Side-chain swaps in a minibinder against cytochrome c-555

The target is cytochrome c-555 from Prosthecochloris aestuarii.

Target sequence: AVTKADVEQYDLANGKTVYDANCASCHAAGIMGAPKTGTARKWNSRLPQGLATMIEKSVAGYEGEYRGSKTFMPAKGGNPDLTDKQVGDAVAYMVNEVL

Starting binder sequence: MTVEELVQEYLRLFKEYAETEDEKIIEQMKEVLKKIKKESKDKALVGFAEFMLAIMNGDVEGQKKYVRLLESGNEDAKRVFKLMNRLEAKAVAQ

Predicted starting complex, target first:
Amino acid sequence: AVTKADVEQYDLANGKTVYDANCASCHAAGIMGAPKTGTARKWNSRLPQGLATMIEKSVAGYEGEYRGSKTFMPAKGGNPDLTDKQVGDAVAYMVNEVL
Amino acid sequence: MTVEELVQEYLRLFKEYAETEDEKIIEQMKEVLKKIKKESKDKALVGFAEFMLAIMNGDVEGQKKYVRLLESGNEDAKRVFKLMNRLEAKAVAQ
Repeated sequence: AVTKADVEQYDLANGKTVYDANCASCHAAGIMGAPKTGTARKWNSRLPQGLATMIEKSVAGYEGEYRGSKTFMPAKGGNPDLTDKQVGDAVAYMVNEVL
Repeated sequence: MTVEELVQEYLRLFKEYAETEDEKIIEQMKEVLKKIKKESKDKALVGFAEFMLAIMNGDVEGQKKYVRLLESGNEDAKRVFKLMNRLEAKAVAQ
């Protein structure tokens, strides 16, 4: 399980900054099955993977499915200029909002 | 409606979807995005509208087309992408 101690290893203030500029189009409202920021029930199935795995998937990009339709989470939210650390901080921020 | 008014309507619907999860609002957002695409002279904003439409329609190839534009370093596309993300985050936080 992911804990407060896990997310606090990241820079959560920087994570919010990265999230606001790069991730919100999909995650703020939960568009097309993207886990909605701040809504624990949307994150519960993903949390057992652990924080490191969620970050790796966000860095690499991920294709999935939502109600029979294909979905696509772009690598680094679509911004290749982000470092892995910036992505990690943003994922940690989003996870912290549901712990 | 002006393009600015259309963007504000999109953001209002974005917030409403975040609050309600009502899939009918997705259809309303699609209609506003289509109008932005038709009316805007700002190619970067048109590209963002196409990206959101591709997401809402399950069009992975259209989504990847926009991502490739960002990866190419197009400065206007990068600027609009970040601006719209910030506006969307702000709309939901209100």

All structures and effects on binding are a prediction model's estimates, presumably reasonable but not measured.

The binder mutant F14T+V67F+A89K is predicted to impair binding severely. In the starting design, F14 in helix 1 lies against target S25, A28, A29 and I31, V67 in helix 4 meets target P74, and A89 in helix 5 meets target D20. The mutant cannot be placed reliably on the target, and no single swap can be blamed. The starting design remains the current lead.

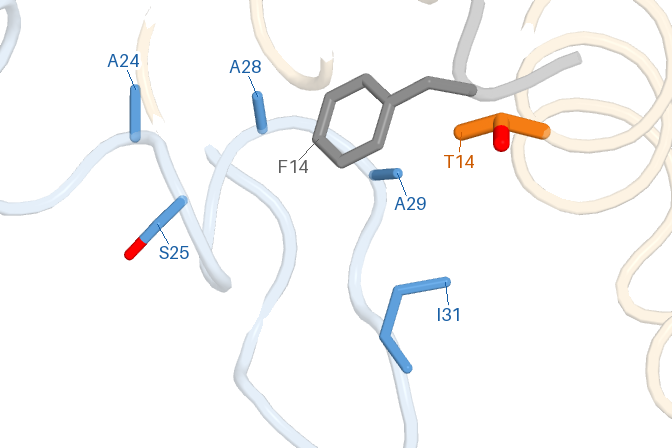
F14T is shown with the old side chain in gray, the new one in orange and target residues, including S25, A28, A29 and I31, in blue. Dashes in these pictures mark polar contacts in a single prediction; the text goes by what most predictions agree on, which may be fewer bonds.

V67W+E71Y, both in helix 4, gives a large predicted loss and is not kept. W67 reaches beyond target P74 to F72, G77 and G78, and Y71 keeps target P80 while hydrogen bonding to the backbone of target A75. However, binder M52, V60 and L70 each lose a contact, suggesting that the bulky rings shift how the binder sits.

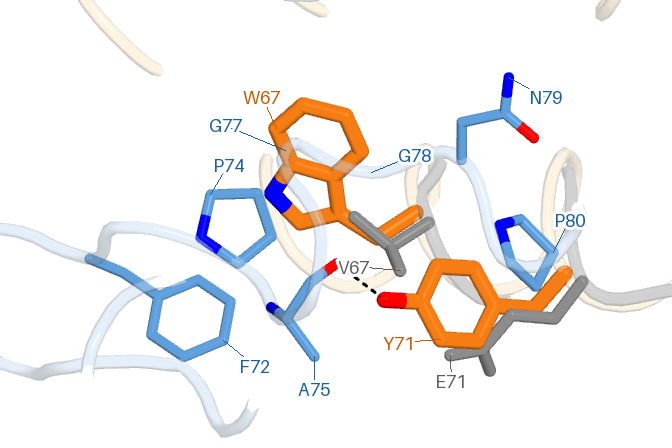
V67W+E71Y is shown with target F72, P74, A75, G78 and P80.

I55Q+K82M is predicted to boost binding slightly. In helix 3, I55 only grazes the target, whereas Q55 rests on target C26 and I31. In helix 5, M82 meets target A21 just as the lysine does. The closer fit at position 55 is the likelier cause, and both swaps enter the current lead.

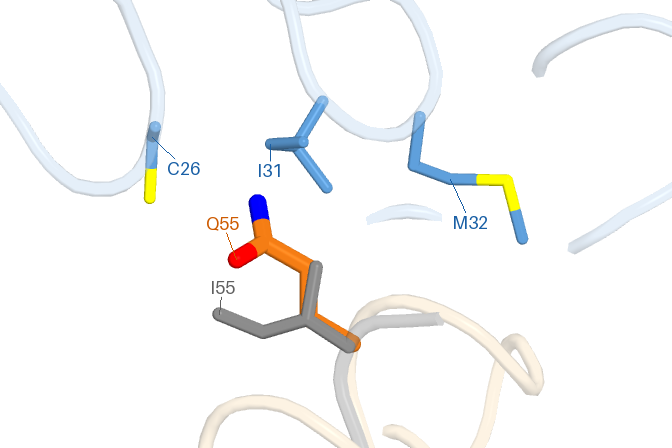
I55Q is shown with target C26, I31 and M32.

R86K leaves predicted binding essentially unchanged and is not kept. Either residue at this helix 5 position touches target A21 and forms a backbone-to-backbone hydrogen bond with target D20, neither of which should need the tip of arginine.

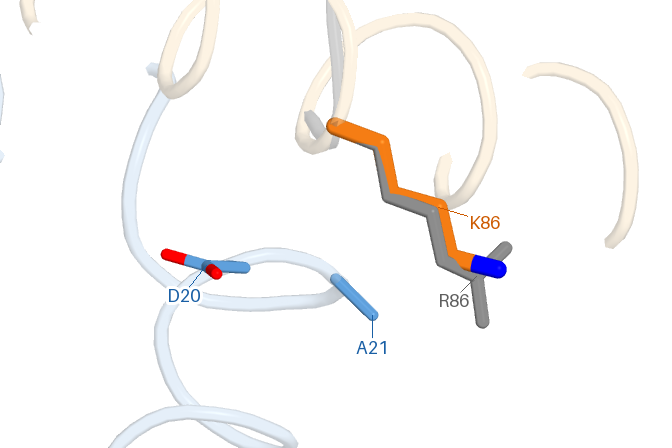
R86K appears beside target D20 and A21.

M29L+K78L+F81H is predicted to improve binding and becomes the current lead. In helix 5, F81 lies against target N22, whereas H81 hydrogen bonds to the backbone of target G77. K78L trades a salt bridge with target D81 for contact with target N79. M29L in helix 2 gives up a marginal contact with target I31, and binder F51 now reaches target P74. A polar ring plausibly suits the loop backbone at target G77, but the swaps are not tested separately.

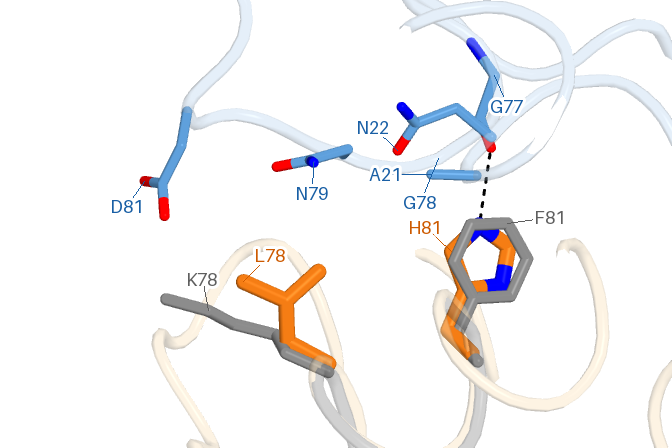
K78L+F81H is shown with target N22, G77, N79 and D81.

R79E+M82I+E88Q, all in helix 5, is predicted to be about neutral and is set aside. Position 79 has no stable partner either way, I82 loosens the contact with target A21, and Q88 stays against target S25 without the glutamate's hydrogen bond. Binder F48, Q55 and V67 gain contacts, so opposing effects may cancel.

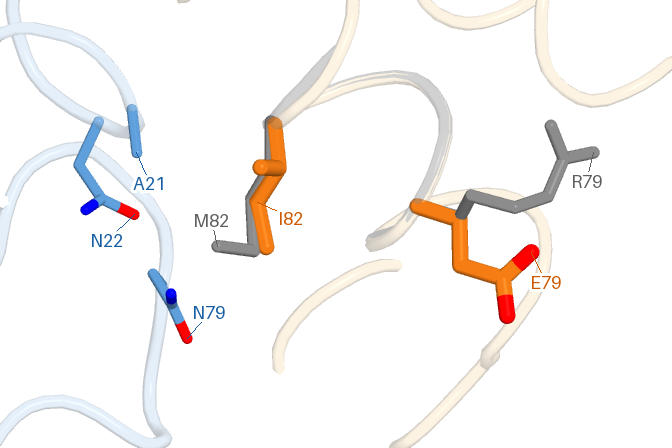
R79E+M82I is shown with target A21, N22 and N79.

V60H+L78R+E88Y produces a large predicted loss and is discarded. In the current lead, V60 in helix 4 sits on target strand residues K70, T71 and F72, while L78 meets target N79 and E88 meets target S25. All three replacements are larger and could crowd the interface, but the modelled complex is too uncertain to show a cause.

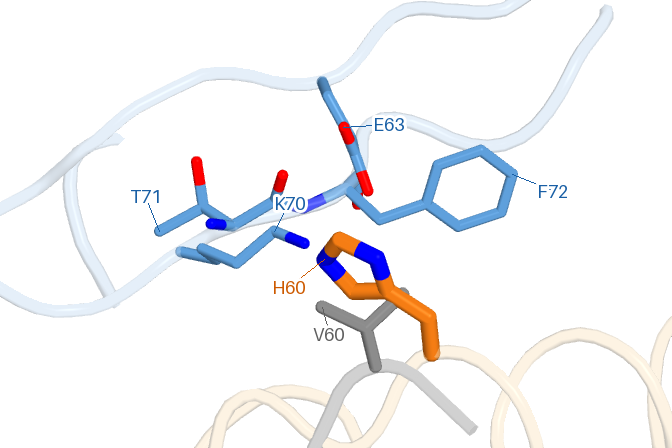
V60H appears with target E63, K70, T71 and F72.

F48L in helix 3 makes no appreciable difference to predicted binding and is not adopted. The phenylalanine only brushes target S25, and the leucine has no lasting contact, so the position appears peripheral in this lead.

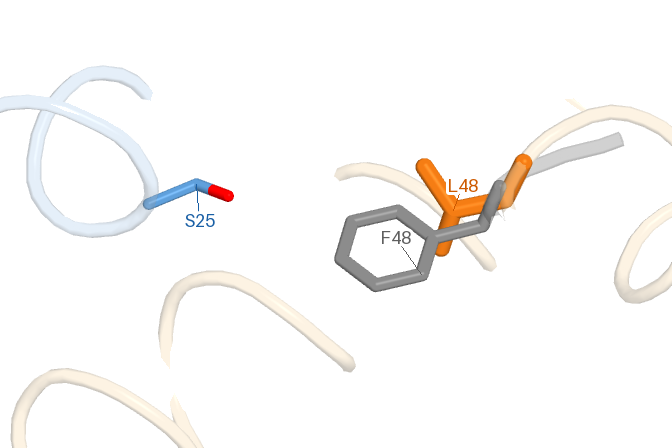
F48L is shown with target S25.

Y17T is predicted to diminish binding greatly and is dropped. The tyrosine in helix 1 spans target A29 and I31, but threonine reaches only A29. Binder F14 also loses target I31, and binder E21 loses its salt bridge to target K42. The large ring probably both covers the hydrophobic loop at target A29 and I31 and steadies neighbouring contacts.

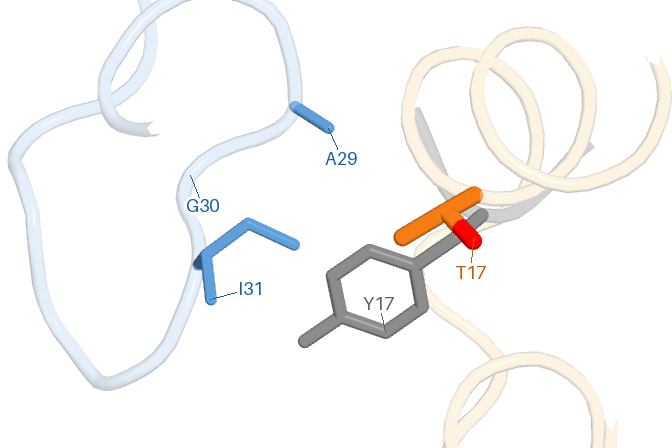
Y17T is shown with target A29, G30 and I31.

V67M brings a large predicted loss and is not retained. Valine touches only target P74, while methionine adds target F72 and G78. Elsewhere, binder E21 loses its salt bridge to target R41, and binder V60 leaves target T71. A larger side chain here seems to disturb the overall fit, as tryptophan may also do.

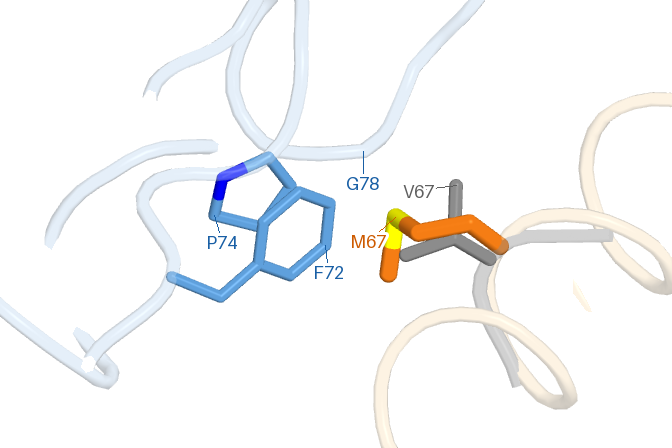
V67M appears with target F72, P74 and G78.

E88Q alone is predicted to boost binding and joins the current lead. The glutamine remains against target S25 but drops the hydrogen bond to it. Binder F48 and N85 now also pack against that serine, and binder Q55 regains target C26. Removing a charge without changing the side chain's shape may let these surfaces close up. The earlier neutral result suggests that R79E, M82I or both mask this benefit.

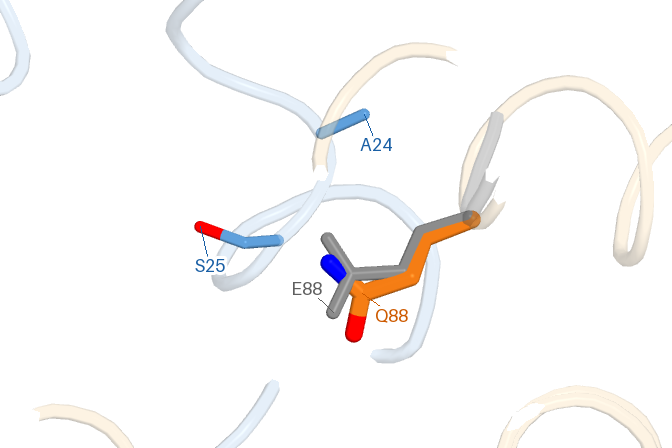
E88Q is shown with target A24 and S25.

R86F+Q88T is predicted to impair binding sharply and is set aside. F86 keeps the backbone hydrogen bond to target D20 but no longer lies on target A21. T88 still touches target S25, while binder F14 loses target A28. A rigid ring or a short branched residue may seat helix 5 less well, though their shares cannot be separated.

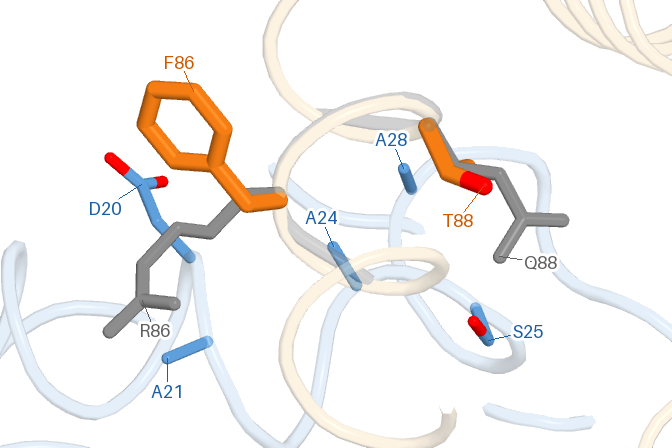
R86F+Q88T is shown with target D20, A21, S25 and A28.

Q55I+R79E gives a predicted loss and is not kept. Restoring isoleucine leaves only glancing contact with target C26 and I31, and binder F51 parts from target P74. Position 79 again has no steady partner, which points toward position 55.

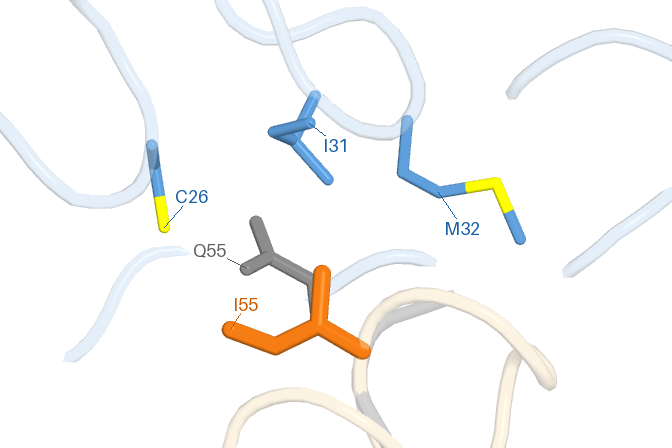
Q55I is shown with target C26, I31 and M32.

E39D+Q55I is predicted to diminish binding, so the current lead stands. Neither residue at position 39 in helix 2 engages the target, and I55 again sits loosely. Binder F48 and F51 lose target S25 and P74, respectively, and a new hydrogen bond from binder Q88 to target S25 apparently does not compensate.

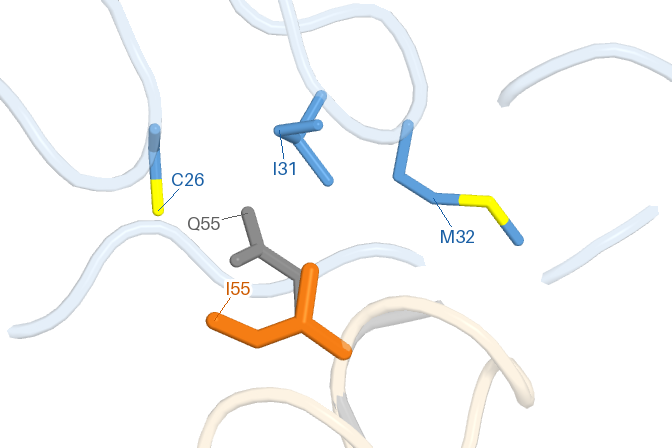
Q55I appears beside target C26, I31 and M32.

G58V+L70Y+H81L is predicted to impair binding severely and is discarded. V58, in a binder loop, settles against target M32, and Y70 in helix 4 extends from target G78 to P80. However, L81 cannot keep the hydrogen bond to target G77, and binder F48, F51 and Q55 lose contacts. The lost bond, a stiffer loop or the added bulk could each contribute.

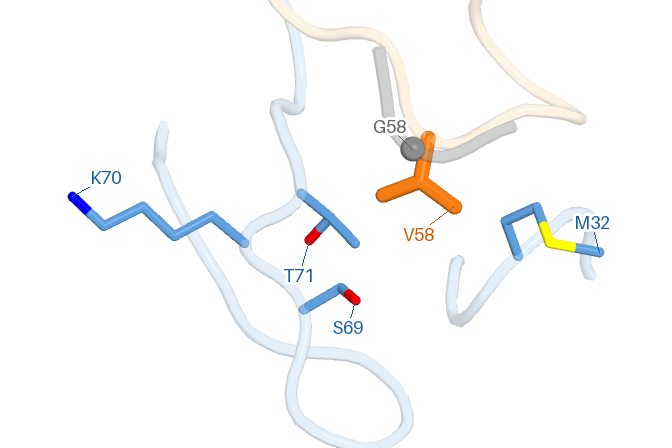
G58V is shown with target M32, S69, K70 and T71.

For E19Q+Q55I, the result is a predicted loss, and the mutant is dropped. Position 19 in helix 1 has no stable target contact before or after, and the other changes match those of E39D+Q55I, again implicating the shared swap.

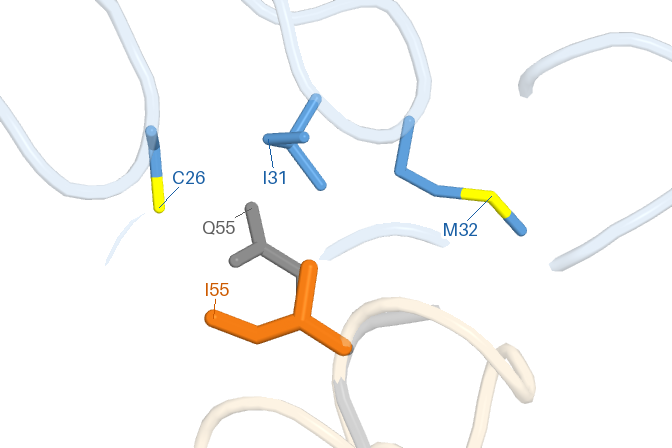
Target C26, I31 and M32 are drawn with Q55I.

Q55I alone is predicted to impair binding and is not adopted. Contact with target C26 and I31 slackens, and binder F51 loses target P74, as in all three paired mutants. This isolates the value of glutamine, whose longer side chain probably reaches a surface that isoleucine fits poorly.

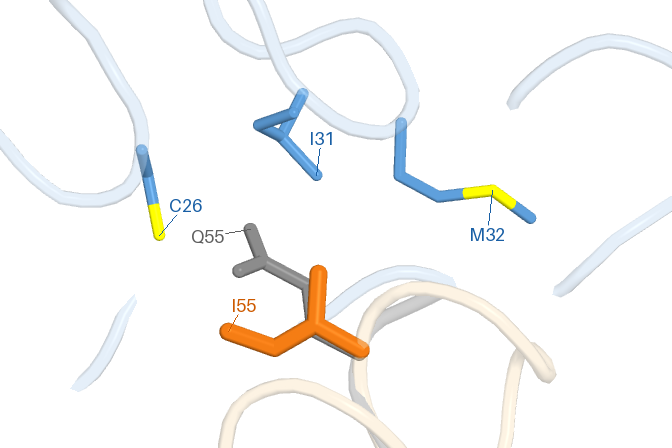
Q55I is shown near target C26, I31 and M32.

The best design overall carries M29L+I55Q+K78L+F81H+K82M+E88Q, with a confidently modelled interface and a large predicted gain over the start.

Final binder sequence: MTVEELVQEYLRLFKEYAETEDEKIIEQLKEVLKKIKKESKDKALVGFAEFMLAQMNGDVEGQKKYVRLLESGNEDALRVHMLMNRLQAKAVAQ

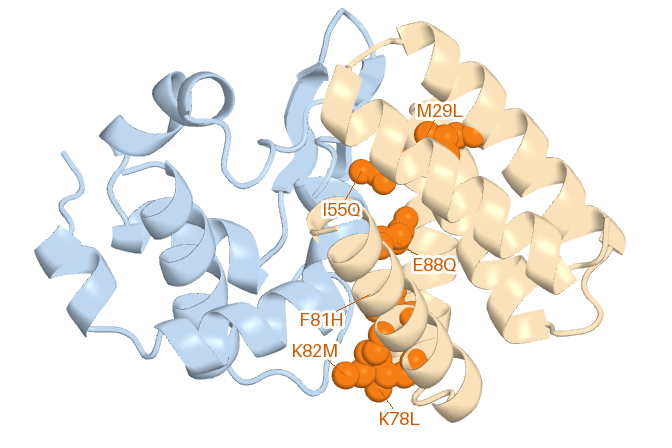
The final complex is shown with the target in pale blue, the binder in pale orange and the changed side chains as orange spheres.

The predictions favor a binder that covers target A29 and I31 with aromatic residues at positions 14 and 17, although only Y17 is tested alone. They also favor glutamine at 55 against target C26 and I31, glutamine at 88 against target S25, and a compact valine at 67 against target P74. Binder H81 and L78, facing target G77 and N79, are supported only as part of a group. Untested contacts present in both the starting and final designs include binder E21 with target K36, R41 and K42, binder N85 with the backbone of target C23 to S25, and binder Q63 and K64 with target F72. The predictions disfavor shrinking position 17, enlarging 67 and restoring isoleucine at 55, and, less certainly, placing a ring at 86 or tyrosine or threonine at 88. Bulk that adds local contacts while displacing others repeatedly accompanies a predicted loss.